The target is a WYL domain-containing protein from an Alphaproteobacteria bacterium: MAVANIHKALEEAIRTRRQVELRYMDDDGFRVFEPYVLHVLGGMHRVVSGVQVSHSQDKDMANSWGCLEVAQISEVKLREQTFRPHRGFSSFAVERYQHVTCAVDRS

The starting nanobody, numbered sequentially along its chain, is: QVQLQESGGGLVQAGGSLRLSCAASGRTIRNYDMGWFRQAPGKEREFVATIYGGIGITYYTDSVKGRFTISRDNAKNTVYLQMNSLKPDDTAVYYCAAVRSQGILGTSPDDYDYWGQGTQVTVSS

Backbone model:
């Protein structure tokens, strides 16, 4: 599994504010996700947090904040569709997240 | 709005076990980070454990690692704290807390928007 390639694709998506299609864990389908921040959660778990635009197996999670463990992502494809980050996000990223390696800038 | 109600507290001898429950209503907790905090007499409310929404990762304060287990039952909209090998130092009012998941660590009371009323746990020596 090319975890480093997944991480780099997520960094690219964050820097360019692009949506991604990703496959998470045992999901049968893909999620469309808007990645905001790569960071650590729970002390040692590398995660990507952002907005879940769609969820193939749980439609109630559409357009909700999600936190995905990078190691559990098996595929990432950058979409041409871009997104506008939520206006208040950057003030939270510095103060509230552990070990941020990449985060969306305000635009 | 999310309403939280703790239960399962009581008096137990050192070395014993208790299971706390936190029933949530108003909204499903699937996308909520759920935490347990505790407050002993004369002390500040302190972090015990969190289970993160969606992802299901758990995080514990050092003094309870290996003894306490936080878990969630989305079908019952309930969070549990299984407390084993209890010590007198674990005596406190235990509070359940919730916030919509944002990917934050969740170890400060200020990180949470919704709180239960608390349940007393007393561990006798």
């Amino acid at each position: 599994m090319a975890v480093a390639n997944i991480h780099k694709a997520l960094e690219e998506a964050i820097r360019t504010r692009r949506q991604v299609e990703l496959r998470y864990m045992d999901d049968d389908g893909f999620r469309v996700f808007e990645p905001y921040v790569l960071h650590v959660l729970g002390g040692m778990h590398r995660v990507v947090s952002g907005v879940q635009v769609s969820h193939s197996q749980d439609k109630d999670m559409a357009n909700s904040w999600g936190c995905l463990e990078v190691a559990q992502i098996s595929e990432v494809k950058l979409r041409e569709q871009t997104f506008r980050p939520h206006r208040g996000f950057s003030s939270f990223a510095v103060e509230r997240y552990q070990h941020v390696t990449c985060a969306v800038d305000r635009s | 709005q999310v309403q939280l109600q703790e239960s399962g507290g009581g008096l137990v001898q050192a070395g014993g076990s208790l299971r706390l429950s936190c029933a949530a209503s108003g909204r499903t907790i699937r996308n909520y980070d759920m935490g347990w905090f505790r407050q002993a007499p004369g002390k500040e409310r302190e972090f015990v454990a969190t289970i993160y929404g969606g992802i299901g990762i758990t995080y514990y304060t050092d003094s309870v690692k290996g003894r306490f287990t936080i878990s969630r039952d989305n079908a019952k909209n309930t969070v549990y704290l299984q407390m084993n090998s209890l010590k007198p130092d674990d005596t406190a009012v235990y509070y359940c807390a919730a916030v919509r998941s944002q990917g934050i660590l969740g170890t400060s009371p200020d990180d949470y928007d919704y709180w239960g009323q608390g349940t007393q746990v007393t561990v006798s020596s």

All structures and binding effects described here are computed predictions, not laboratory measurements.

What happens when the nanobody's Tyr52→Asp substitution is made in CDR2?

Result: Predicted binding is reduced. An aromatic ring gives way to a short, negatively charged side chain, but neither design can be placed reliably on the target, so no contact explains the difference. The starting sequence remains the template, the best design so far and the basis for the next candidate.

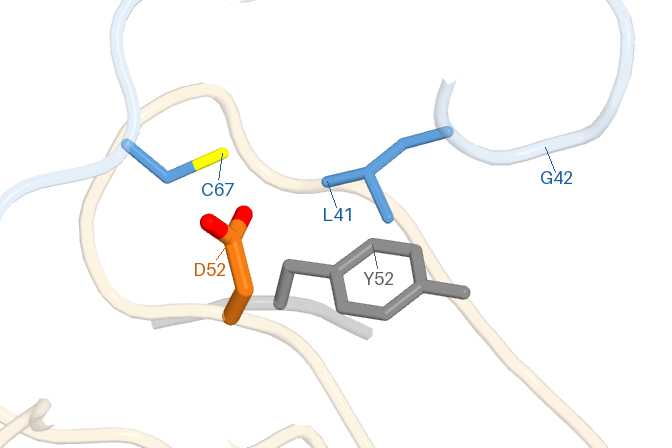
Tyr52→Asp near target Leu41, Gly42 and Cys67, with the old side chain in gray, the new one in orange and target residues in blue. Dashes in these pictures mark polar contacts in a single prediction; some don't hold up in repeat predictions, and the text doesn't count them.

How does Arg30→Tyr, in CDR1, compare?

Result: This candidate comes out behind in the prediction. It trades a flexible, positive side chain for a neutral ring. With the binding position still uncertain, the cause is unclear, and Arg30 stays.

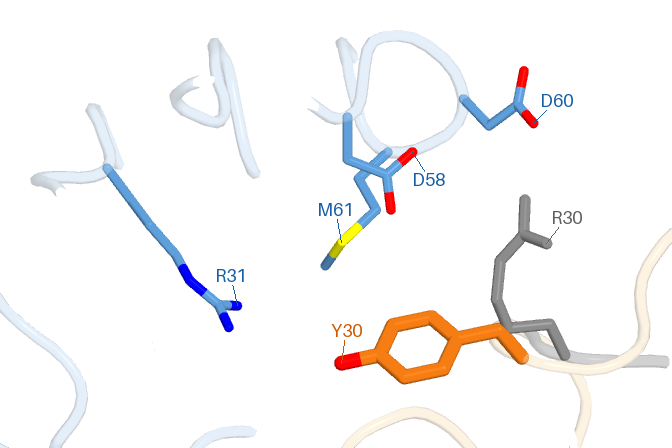
Arg30→Tyr with target Arg31, Asp58, Asp60 and Met61.

What about Tyr59→Phe + Ile104→Trp, in CDR2 and CDR3 respectively?

Result: The pair makes a poorer predicted binder. Position 59 loses its hydroxyl and position 104 gains a bulky double ring. There is no dependable model of the complex to show which matters, and neither is kept.

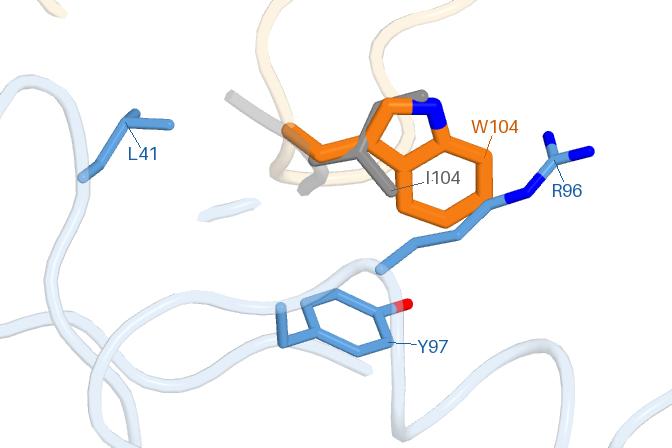
Ile104→Trp, paired with Tyr59→Phe, near target Leu41, Arg96 and Tyr97.

And Tyr59→Gln + Ile104→Trp?

Result: Predicted binding is weaker than the template's, and the binding position remains unresolved. Trp104 is common to both paired candidates, which makes it a suspect, but both also remove Tyr59. The template stands.

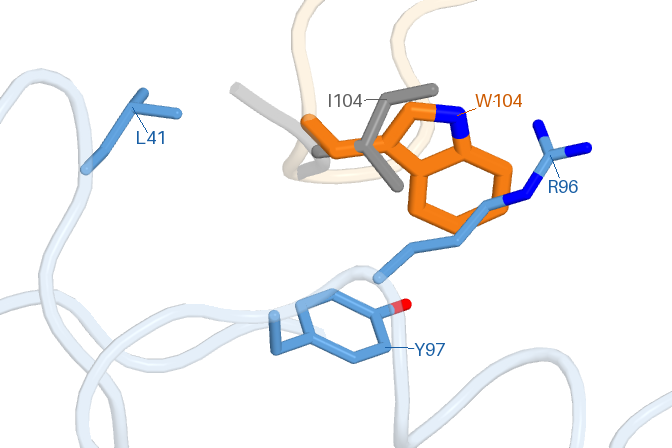
Ile104→Trp, paired with Tyr59→Gln, near target Leu41, Arg96 and Tyr97.

What does Leu105→Glu do in CDR3?

Result: Predicted binding is improved, and the nanobody now takes up a well-defined position on the target. Glu105 forms a hydrogen bond with the backbone of target Gly42 and rests against target Gln98. A carboxylate can accept hydrogen bonds from exposed backbone amides, which leucine's hydrocarbon side chain cannot, so it plausibly helps anchor CDR3 to this target loop. Glu105 joins the template.

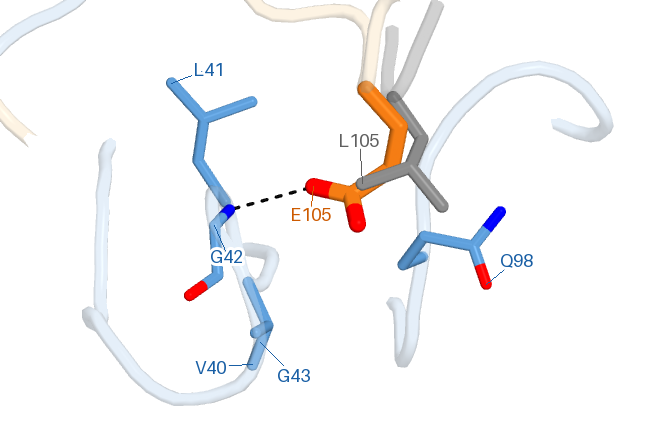
Leu105→Glu with target Val40, Leu41, Gly42, Gly43 and Gln98.

How does this template respond to Tyr52→Asn?

Result: The substitution is predicted to be severely damaging. In the template, Tyr52 lies against target Leu41 and Gly42, whereas with Asn the complex can no longer be modelled with confidence. A broad ring suits a leucine side chain and the flat backbone of a glycine, and a small polar amide probably covers too little of that surface. The earlier Asp result fits this reading. Tyr52 is retained.

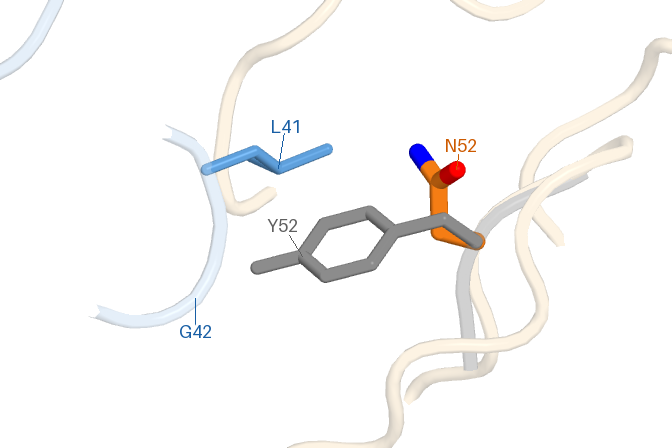
Tyr52→Asn beside target Leu41 and Gly42.

What is the effect of Arg30→Ser + Tyr52→Ile?

Result: Predicted binding is reduced, and the nanobody's placement becomes uncertain. The template's Arg30 makes a salt bridge with target Asp58, which uncharged serine cannot reproduce. Isoleucine keeps position 52 hydrophobic, but lacks the flat face that tyrosine offers target Leu41 and Gly42. Either loss could be responsible, and both substitutions are dropped.

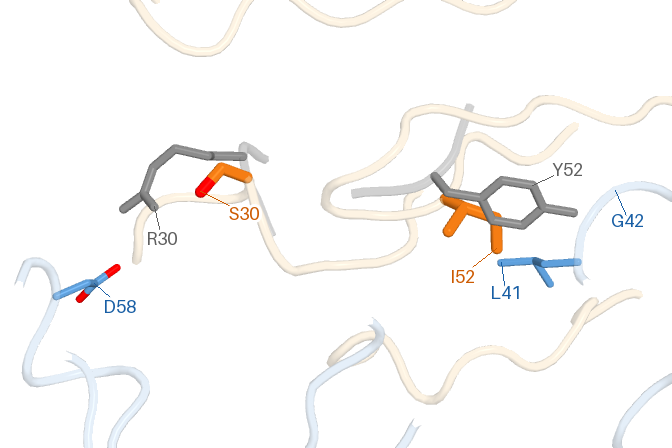
Arg30→Ser + Tyr52→Ile with target Leu41, Gly42 and Asp58.

How does Gln102→Phe + Ile104→Tyr fare in CDR3?

Result: This candidate is a better predicted binder. Phe102 preserves the backbone hydrogen bonds that Gln102 made with target Trp65 and Tyr97, and adds side-chain packing against Trp65. Where Ile104 leaned only on target Arg96, Tyr104 also reaches Tyr97. Rings are natural partners for other aromatics and for arginine, so the broader contact may explain the gain, though it cannot be assigned to either substitution alone.

The rest of the interface adjusts too. The nanobody's Tyr52 gains a hydrogen bond to the backbone of target Gly42 while Glu105 loses its own, and its Ile57 parts from target Glu69. Both substitutions are carried forward.

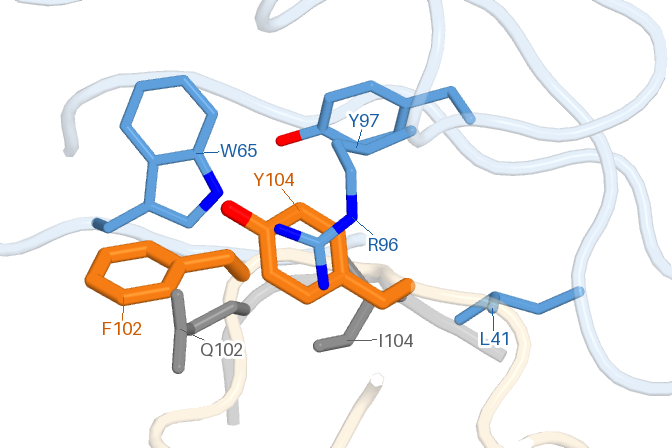
Gln102→Phe + Ile104→Tyr with target Leu41, Trp65, Arg96 and Tyr97.

Where does Tyr52→Lys + Phe102→Leu leave the design?

Result: It falls far behind in the prediction, with no trustworthy bound arrangement. Two interface rings go at once: Tyr52, which covers target Leu41 and hydrogen-bonds to Gly42, and Phe102, which sits against target Trp65. A flexible, charged lysine and a smaller, branched leucine seem poor substitutes, although their effects cannot be separated here. The template keeps both rings.

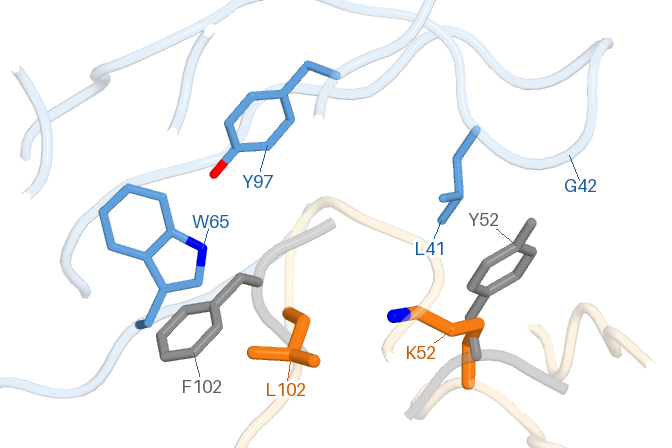
Tyr52→Lys + Phe102→Leu with target Leu41, Gly42, Trp65 and Tyr97.

What follows from Gly103→Arg in CDR3?

Result: Predicted binding is much weaker. The template's Gly103 only grazes target His39, Leu41, Cys67 and Tyr97, which suggests some unfilled space. With arginine, however, the model cannot settle on a position for the nanobody. The side chain may be too long for this site, or its charge too costly to bury among largely nonpolar neighbors. The substitution is set aside.

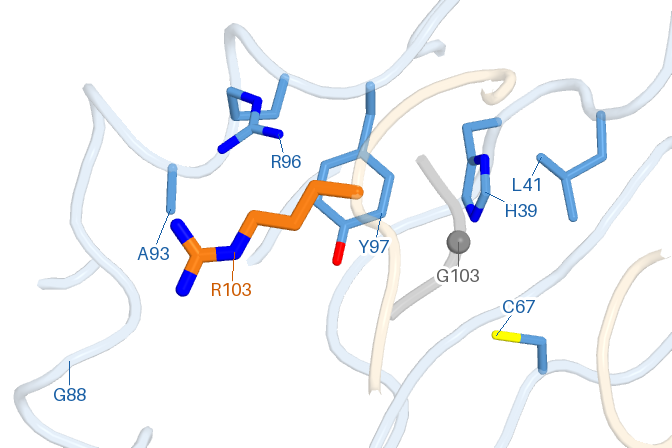
Gly103→Arg laid onto the template's pose, with target His39, Leu41, Cys67, Ala93, Arg96 and Tyr97.

What about Gly103→Tyr + Glu105→Asp?

Result: Predicted binding is sharply reduced, and the complex is again poorly defined. Tyrosine may be too large for the space around Gly103. Aspartate keeps the charge of Glu105 but is one carbon shorter, so it may fall short of target Gln98 and the nearby loop. The pairing leaves both explanations open, and the template is unaltered.

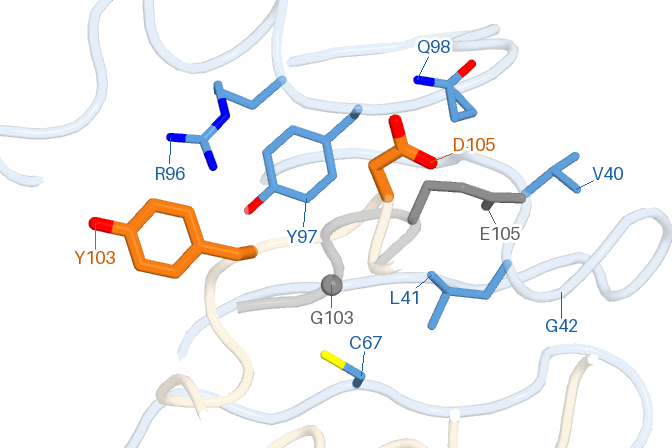
Gly103→Tyr + Glu105→Asp laid onto the template's pose, with target Leu41, Gly42, Cys67, Tyr97 and Gln98.

How does Phe102→Leu + Tyr104→Val turn out?

Result: The candidate is a far poorer predicted binder and cannot be positioned reliably. Both side chains remain hydrophobic, but they offer less surface than the rings that met target Trp65, Arg96 and Tyr97. This suggests that shape and reach count for more than hydrophobicity alone, at one position or both. Phe102 and Tyr104 stay.

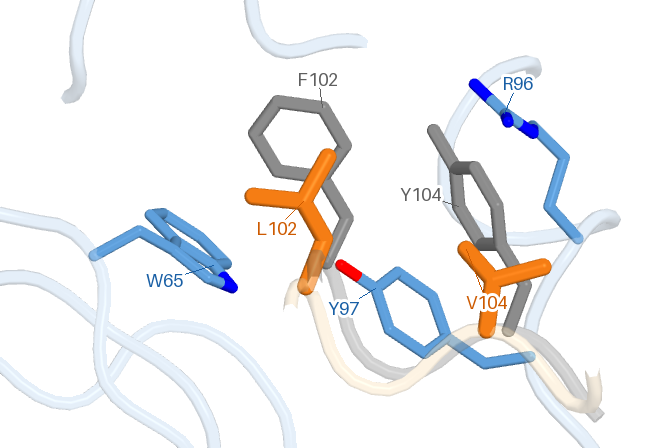
Phe102→Leu + Tyr104→Val with target Trp65, Arg96 and Tyr97.

What does Tyr59→His + Gly103→His do?

Result: The pair is predicted to be advantageous. Where glycine made only glancing contact, His103 nestles against target Leu41, Gly66 and Cys67 and forms a hydrogen bond with Trp65. Its compact, polar ring may fit a space that arginine and tyrosine could not. In CDR2, Tyr59 rested on target Gly42 and Gly43, while His59 touches Gly42 and hydrogen-bonds to its backbone.

Tyr52 gives up its hydrogen bond to that glycine, but other nanobody residues gain. Ile57 returns to target Glu69, Phe102 reaches target Phe89, and Tyr104 hydrogen-bonds to the backbone of target Ser91. Neither histidine is tested alone, so the credit belongs to the pair, and both enter the template.

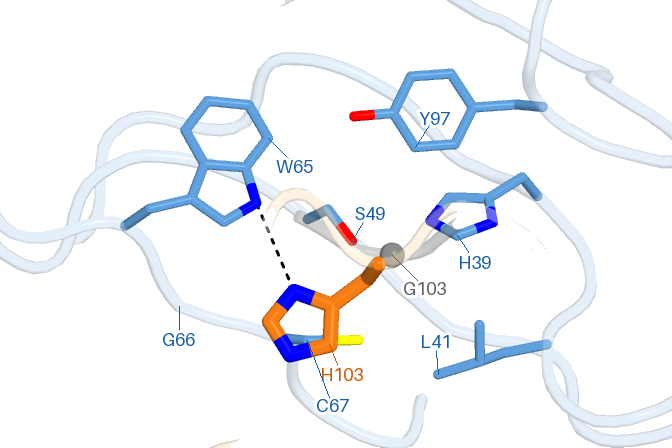
Gly103→His, paired with Tyr59→His, among target His39, Leu41, Ser49, Trp65, Gly66, Cys67 and Tyr97.

What is the effect of Phe102→Leu by itself?

Result: Predicted binding is greatly reduced, and a convincing complex no longer emerges. In this template, Phe102 fits against target Trp65, Phe89 and Ser91. Its hydrogen bonds to Trp65 and Tyr97 use the backbone, which leucine shares, so the likely cause is the missing ring among those aromatic neighbors. Leu102 may therefore also have contributed to the two earlier setbacks that included it. Phe102 is kept.

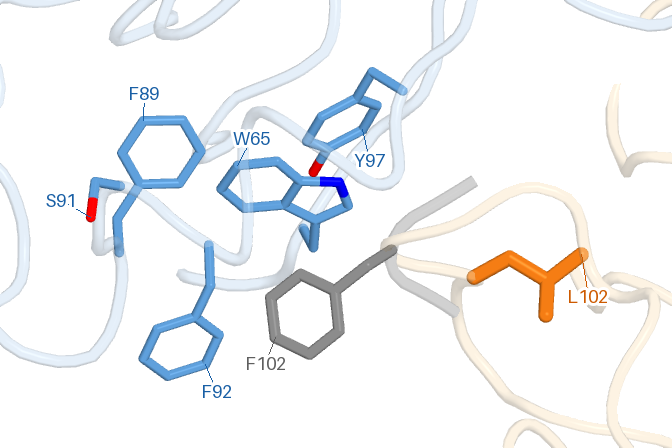
Phe102→Leu with target Trp65, Phe89, Ser91, Phe92 and Tyr97.

How does Ser101→Val + His103→Met compare in CDR3?

Result: It comes out far behind in the prediction, with its placement in doubt. Ser101 merely brushes target Trp65, so it has little direct contact to lose, though branched valine could alter the loop's shape. Methionine might cover target Leu41 and Cys67, but lacks the rigid ring of His103 and is a poor replacement for its hydrogen bond to Trp65. Either change could be the cause, and neither is adopted.

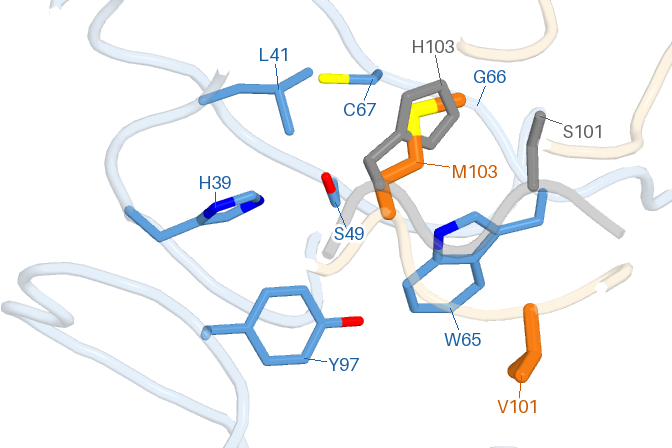
Ser101→Val + His103→Met with target His39, Leu41, Trp65, Gly66, Cys67 and Tyr97.

And what of Tyr104→Ile + Glu105→Pro?

Result: Predicted binding is far weaker, with no well-supported bound structure. The template's Tyr104 hydrogen-bonds to the backbone of target Ser91 and Ala93 while lying against Arg96 and Tyr97. Its Glu105 bonds to the backbone of target Gly42 and Gly43 and contacts Gln98. Neither new side chain can form hydrogen bonds, and proline also restricts the loop's backbone. Isoleucine was compatible with a defined complex earlier, so proline is a reasonable suspect, but this pair does not isolate it. The template stays as it is.

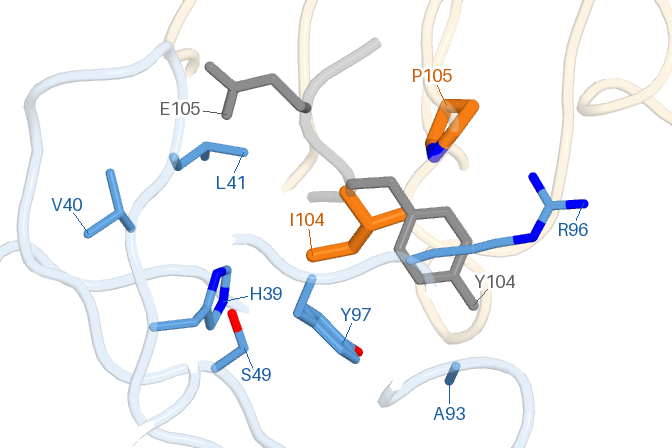
Tyr104→Ile + Glu105→Pro with target His39, Val40, Leu41, Ala93, Arg96 and Tyr97.

The best design overall carries Tyr59→His + Gln102→Phe + Gly103→His + Ile104→Tyr + Leu105→Glu. It is a far better predicted binder than the starting nanobody, although confidence in its modelled interface is only moderate.

Its sequence is: QVQLQESGGGLVQAGGSLRLSCAASGRTIRNYDMGWFRQAPGKEREFVATIYGGIGITHYTDSVKGRFTISRDNAKNTVYLQMNSLKPDDTAVYYCAAVRSFHYEGTSPDDYDYWGQGTQVTVSS

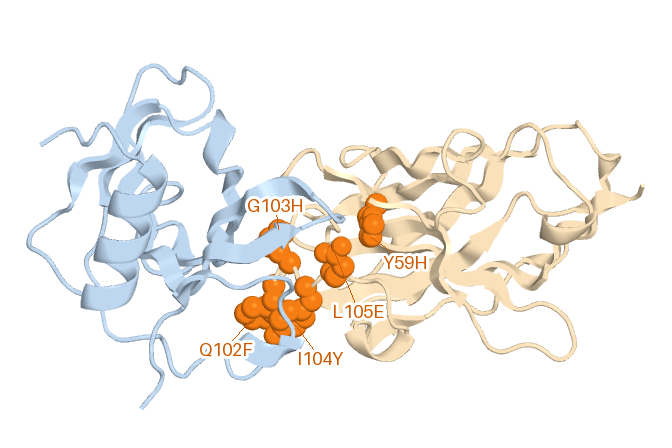
The final complex, with the target in pale blue, the nanobody in pale orange and the side chains that differ from the start as orange spheres.

For this target, the predictions favor an interface built around four consecutive CDR3 residues. They prefer phenylalanine at 102 against target Trp65 and Phe89, a compact hydrogen-bonding ring at 103 between target Leu41, Trp65 and Cys67, and tyrosine at 104 across target Arg96 and Tyr97. At 105 they favor glutamate, which reaches the backbone of the target's Gly42 and Gly43. The support for Phe102 and Glu105 is the most direct, since single substitutions test those positions.

CDR2 completes the modelled interface, with Tyr52 covering target Leu41 and Gly42, and His59 bonding to the Gly42 backbone. Three untested nanobody residues also take part: Ile55 meets target Cys67 and Leu68, Ile57 meets target Leu41, His45 and Glu69, and Asp111 in CDR3 forms a salt bridge with target Arg96.

The predictions argue against small polar replacements for Tyr52, leucine at 102 and arginine at 103. On evidence from paired changes only, they also discourage isoleucine or lysine at 52, tyrosine or methionine at 103, tryptophan or smaller aliphatic side chains at 104, and aspartate or proline at 105. Overall, they favor rings sized to each site, together with polar groups that can reach the target's exposed backbone.